# Mutating a minibinder against a DUF6630 protein from Anaerotruncus

The target is a DUF6630 domain-containing protein from an unclassified Anaerotruncus, and the sequence used here may be a single domain of it.

Target sequence: MTEEARLQILEQIAGIITGDDQRAMEEVRLCTREPQVYQQQYCGRYRERGIDLPDAAGNDLQWLGVADILIEHGYAAERDWKDEKEDFIYFLSQLRPFAALGLSIQEDELDEDDGIDAWCEILARQWSAEKVRVADFGIDSDSYVLFLAGEEQLSALQKLAKQIGQWIT

The binding site is rich in acidic residues. It includes loops at Trp81 to Glu84, Asp111 to Gly115 and Asp140 to Asp142, a helical stretch from Asp117 to Glu121, the strand residues Ser143 and Tyr144, and Trp167 and Thr169 near the C-terminus.

The starting binder is a helical, 72-residue minibinder that meets this site mainly through helices 3 and 4.

Starting design: SEEELFEKYYREVREILERHGIDEELVEEVMRNLEKGFIPKLRVKLEDYPEVFKEVRDVVNELVREIKRLRR

All structures and binding outcomes here are computational predictions, and none has been measured experimentally. Each trial mutates the running best and is compared with it.

## Trial 1: F38Q/K41A

Binder Phe38, in the loop before helix 3, lies against target Asp140 and Ser141. Binder Lys41, in helix 3, touches target Trp167 and forms a salt bridge with Asp140.

With both replaced, predicted affinity is higher, and this design becomes the running best. Gln38 keeps the phenylalanine's contacts, Ala41 only grazes Trp167, and binder Asn61 gains a hydrogen bond to target Asp114. A polar amide may suit the acidic loop better than an aromatic ring, but the two mutations cannot be credited separately.

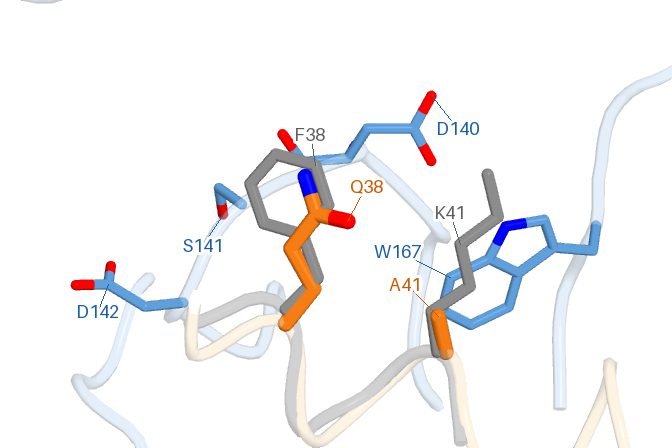
F38Q/K41A near target Asp140, Ser141, Asp142 and Trp167, with old side chains in gray, new ones in orange and target residues in blue. In every panel, a dashed line is a polar contact in that particular model; the discussion ignores those that don't recur across predictions.

## Trial 2: V44W

Binder Val44, in helix 3, rests on target Trp167 and is changed to a much larger tryptophan.

The modelled interaction gets weaker, so the mutation is discarded. Trp44 still touches Trp167, while binder Glu47 and Pro40 pick up contacts with target Trp167 and Asp142, respectively. Despite these additions, the bulky indole may keep the helix from sitting comfortably.

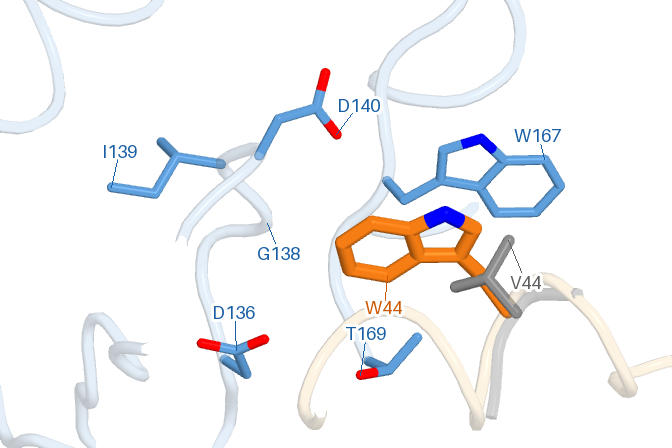
V44W with target Asp136, Asp140, Trp167 and Thr169.

## Trial 3: V44A

The same binder valine on target Trp167 is now shortened to alanine.

Predicted affinity rises, and V44A joins the running best. Ala44 retains the Trp167 contact, binder Ala41 settles against that ring too, and binder Pro40 touches target Asp142. Alanine ahead of valine, and valine ahead of tryptophan, suggests that a small side chain lets helix 3 approach closely. Alanine's preference for helices may also help.

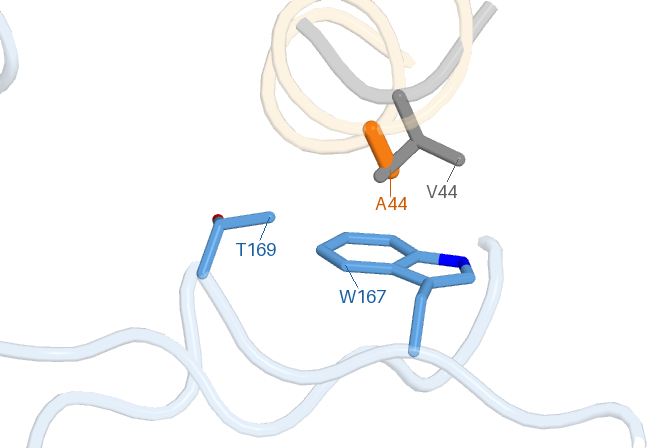
V44A beside target Trp167 and Thr169.

## Trial 4: R65P/K68N

Both positions are in binder helix 4, and both touch target Asp113. Arg65 also forms salt bridges with target Asp111 and Asp114, while Lys68 hydrogen-bonds to the backbone of target Asp83, Glu112 and Asp114.

The modelled interaction is much weaker, and neither mutation is kept. The binder has no reliable predicted placement, so its new contacts cannot be interpreted. Proline may disrupt the helix, and the pair removes positive charge from an acidic patch, but their separate effects are unknown.

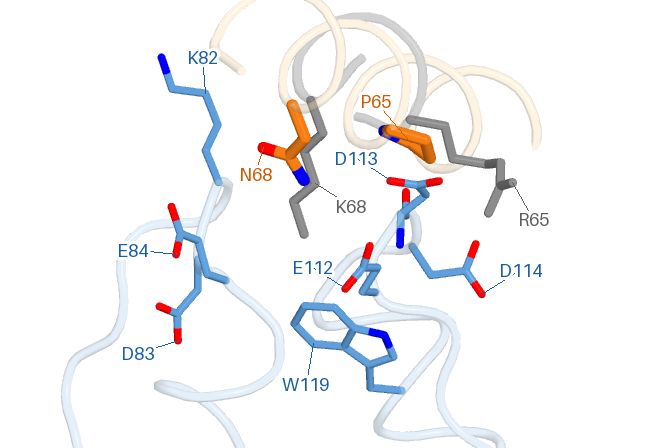
R65P/K68N near target Asp83, Glu112, Asp113 and Asp114.

## Trial 5: F6V/I39S

Binder Phe6 in helix 1 and Ile39 in helix 3 both pack against target Trp81. Each is replaced by a smaller residue.

Predicted affinity falls sharply, leaving the running best unchanged. Val6 has no consistent target contact, and Ser39 hardly reaches Trp81. Binder Pro40 and Val60 now touch that ring, while binder Val64 loses target Gly115. Thinner hydrophobic cover on Trp81 is a plausible cause, though this trial isolates neither mutation.

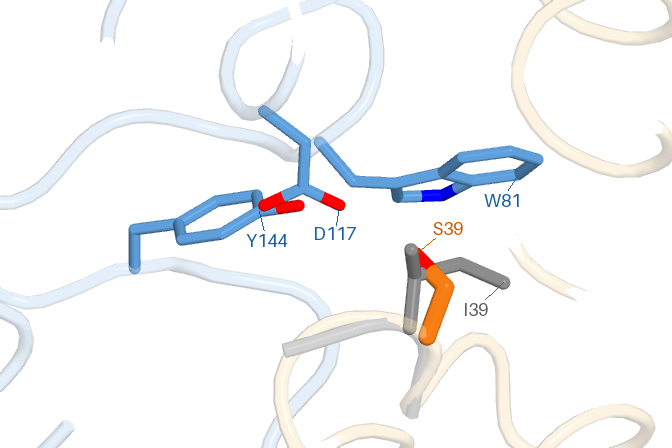
I39S with target Trp81, Asp117 and Tyr144.

## Trial 6: F6E

Binder Phe6, the helix 1 contact with target Trp81, is changed alone to a negatively charged glutamate.

The modelled interaction gets stronger, and F6E is carried forward. Glu6 gives up the ring contact and forms a salt bridge with target Lys82. Pairing with this basic residue in an otherwise acidic site appears more useful than the aromatic packing. Since Phe6 is dispensable, I39S becomes the likelier cause of the loss in trial 5, although valine at position 6 is not tested alone.

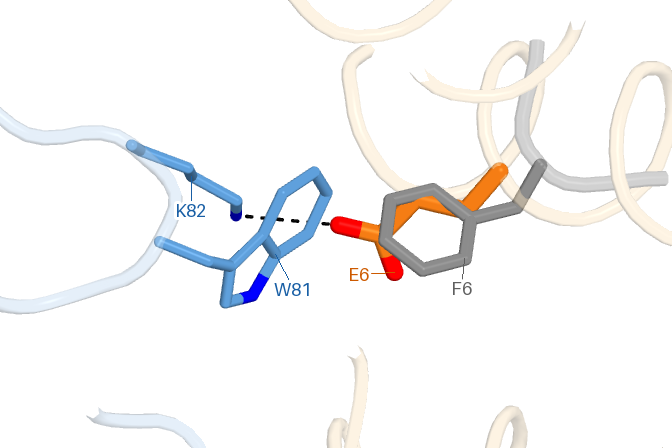
F6E next to target Trp81 and Lys82.

## Trial 7: R65H

Histidine replaces binder Arg65, which bridges to target Asp111 and Asp114 and lies against Asp113.

Predicted affinity is about the same, and the running best keeps arginine. His65 loses the salt bridges but still touches Asp113 and hydrogen-bonds to Asp114. This polar contact may compensate, suggesting that a full positive charge is not essential here.

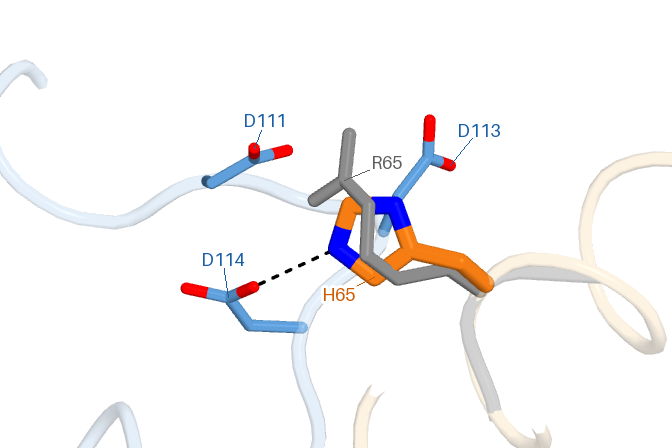
R65H facing target Asp111, Asp113 and Asp114.

## Trial 8: E6L/R43E

Binder Glu6 pairs with target Lys82, and binder Arg43, in helix 3, touches target Thr169. The mutations make the first hydrophobic and reverse the charge of the second.

The result is a weaker modelled interaction, and the pair is dropped. Leu6 makes no lasting target contact, whereas Glu43 still touches Thr169. The lost salt bridge may matter, as may the added negative charge near an acidic surface, and the trial cannot distinguish them.

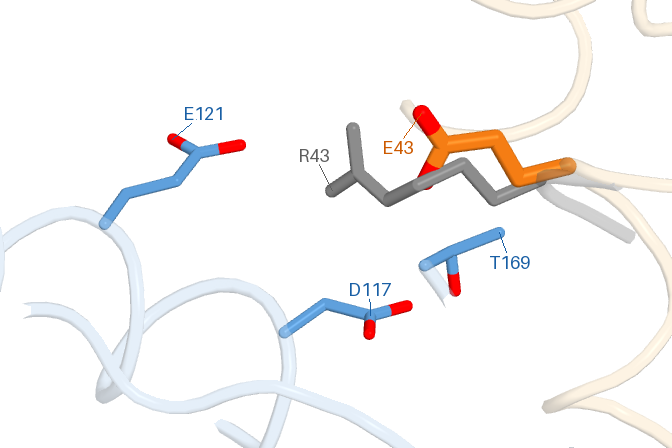
R43E with target Asp117, Glu121 and Thr169.

## Trial 9: P40A

Binder Pro40, early in helix 3, packs against target Asp142, Ser143 and Tyr144. It is changed to alanine.

Predicted affinity is lower, so proline stays. Ala40 reaches only Tyr144. The proline ring probably fills the space where the target's loop meets its strand, and its rigidity may help shape the start of the helix.

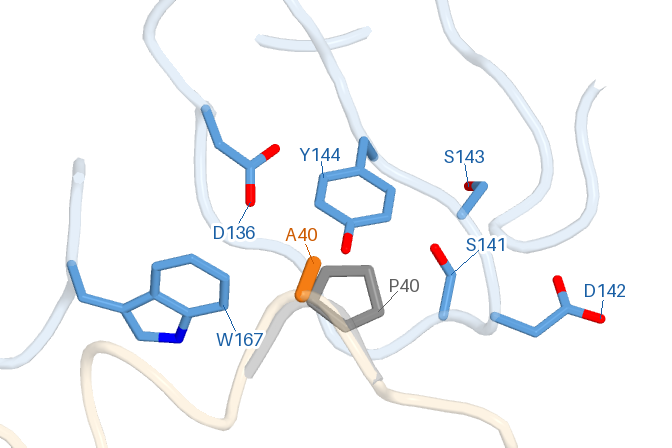
P40A near target Asp142, Ser143, Tyr144 and Trp167.

## Trial 10: A41V

Binder Ala41, which in the running best only brushes target Trp167, is enlarged to valine.

The modelled interaction is essentially unchanged, and alanine is retained. Val41 makes just a marginal contact with target Asp140. The position seems to lie at the edge of the interface, where a little extra bulk finds nothing to fill.

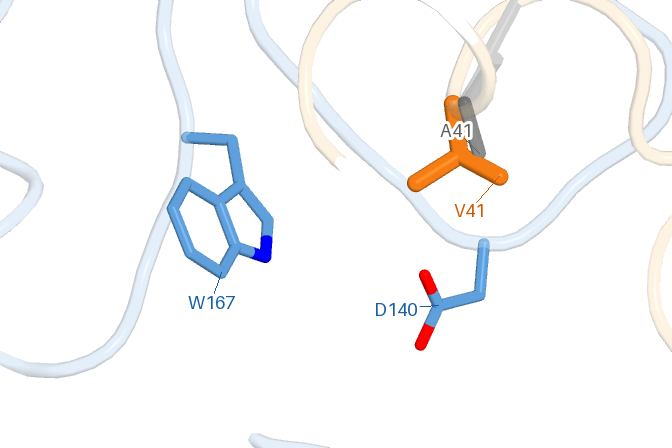
A41V with target Asp140 and Trp167.

## Trial 11: N61M

Binder Asn61, in helix 4, hydrogen-bonds to target Asp114 and to the backbone of Gly115. Methionine puts a longer, nonpolar side chain in its place.

There is a large drop in predicted affinity, and the mutation is rejected. Met61 lies against target Asp117 and Ala118 instead. Binder Ile67 gains contact with target Trp81, but binder Val64 loses Gly115. The short amide probably anchors helix 4 to this loop through hydrogen bonds that methionine cannot reproduce.

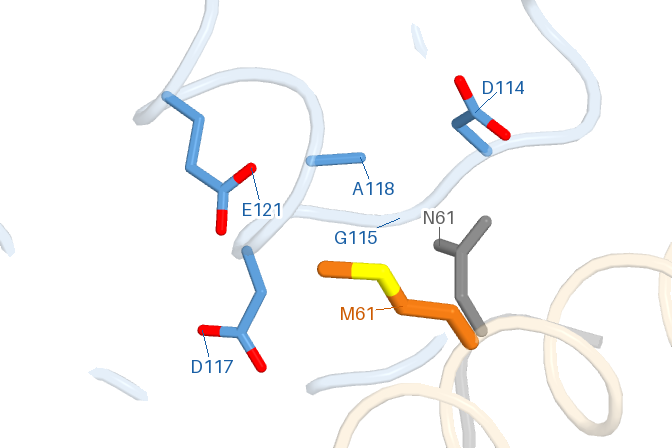
N61M among target Asp114, Gly115, Asp117 and Ala118.

## Trial 12: V64H/R71Y

In binder helix 4, Val64 packs against target Trp81 and Gly115, while Arg71 sits close to the like charge of target Lys82. Both receive aromatic side chains.

The modelled interaction weakens greatly, and the running best stands. His64 touches Trp81 and Lys82, and Tyr71 has no stable target contact. Binder Glu2 and Glu6 lose their salt bridges to Lys82, and binder Asn61 loses its hydrogen bond to target Asp114. Meanwhile, binder Phe53, Lys54 and Arg57 gain contacts with target Asp117, Glu121 and Ala118, respectively.

This pattern suggests that the binder shifts, perhaps because histidine is too large for the valine's space. A contribution from R71Y cannot be excluded.

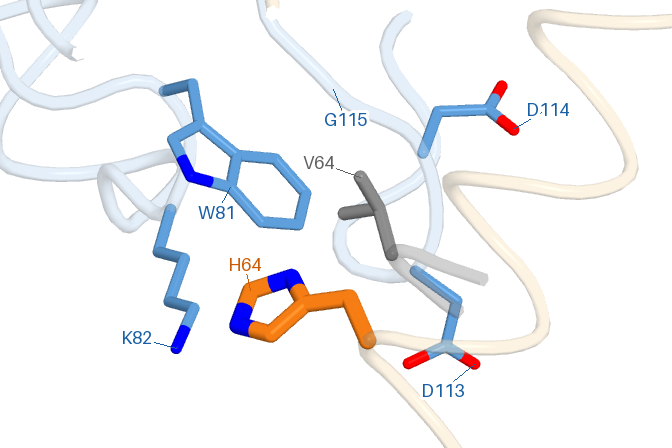
V64H with target Trp81, Lys82, Asp114 and Gly115.

## Trial 13: R65N

Binder Arg65, the partner of target Asp111, Asp113 and Asp114, is replaced by a short, neutral asparagine.

Predicted affinity is far lower, so arginine remains. Asn65 touches Asp113 and hydrogen-bonds to its backbone but no longer engages Asp111 or Asp114. Binder Phe53, Lys54 and Arg57 gain the same contacts as in trial 12, while binder Glu2, Arg43 and Asn61 lose theirs with target Lys82, Thr169 and Asp114, respectively.

Because histidine is tolerated, lost charge alone is an unlikely explanation. Arginine and histidine both engage Asp114, which may help hold helix 4 in position.

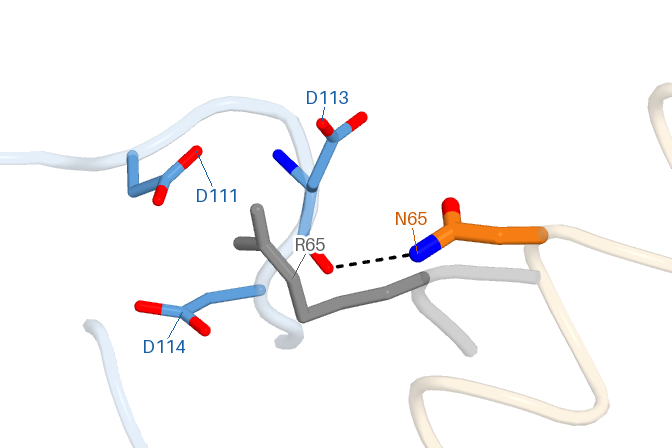
R65N beside target Asp111, Asp113 and Asp114.

## Trial 14: R69Y

Tyrosine replaces binder Arg69, a helix 4 residue in only glancing contact with target Asp113.

Predicted affinity hardly moves, and the mutation is not adopted. Tyr69 has no persistent target contact, consistent with a position largely outside the interface.

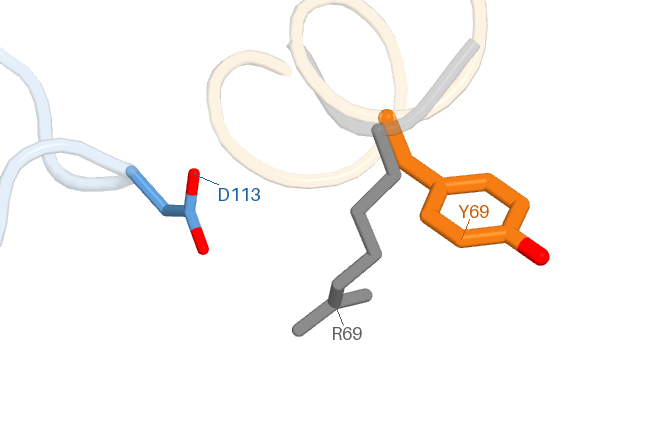
R69Y near target Asp113.

## Trial 15: L63F

Binder Leu63, in helix 4, packs against target Trp81 and is enlarged to phenylalanine.

The modelled interaction becomes much weaker, and leucine is kept. Phe63 still touches Trp81, and binder Arg71 now lies against target Lys82. However, binder Glu6 loses its salt bridge to Lys82, Pro40 its contact with target Ser143, and Asn61 its hydrogen bond to target Asp114. These scattered losses suggest that the larger ring pushes the binder out of position.

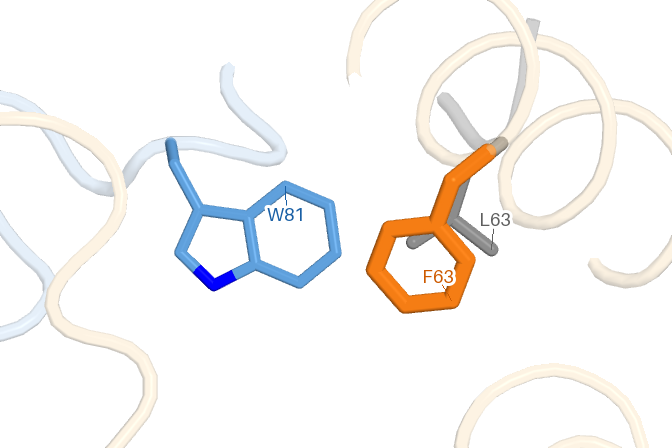
L63F against target Trp81.

## The final design

The best design overall comes from trial 6 and carries F6E/F38Q/K41A/V44A. Its predicted affinity is far higher than that of the starting design, and its interface is modelled with confidence.

Final design: SEEELEEKYYREVREILERHGIDEELVEEVMRNLEKGQIPALRAKLEDYPEVFKEVRDVVNELVREIKRLRR

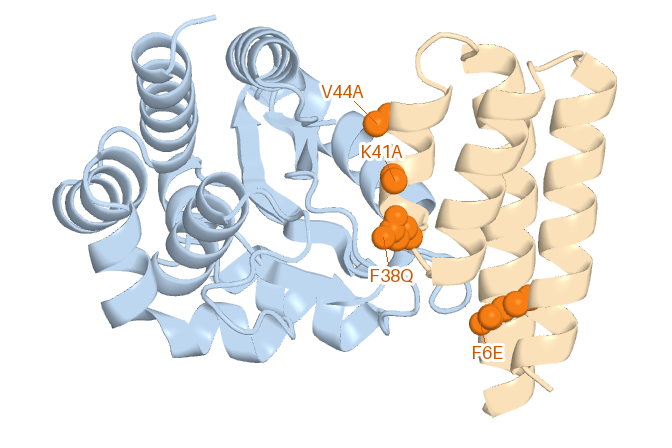
The final complex, with the target in pale blue, the binder in pale orange and side chains that differ from the start as orange spheres.

## What this target wants from a binder

Around target Trp81, the predictions favor medium-sized aliphatic side chains: binder Ile39, Leu63 and Val64. Phenylalanine at 63 is strongly disfavored, while the evidence against serine at 39 and histidine at 64 comes only from paired mutations. The neighboring target Lys82 is best matched by an acid at binder position 6, alongside Glu2.

At the target's Asp111 to Gly115 loop, the predictions favor hydrogen-bond donors with the right reach: asparagine at binder position 61 and arginine or histidine at 65. Methionine at 61 and asparagine at 65 are best avoided, as is R65P/K68N. Binder Lys68 contacts this loop's backbone but is not tested alone.

Along binder helix 3, the predictions favor proline at 40, against target Asp142 to Tyr144, and a small residue at 44, against target Trp167. Gln38 and Ala41 help as a pair, and positions 41 and 69 tolerate the single substitutions tried. Overall, the models prefer a close fit with well-placed polar partners to added bulk on the target's tryptophans.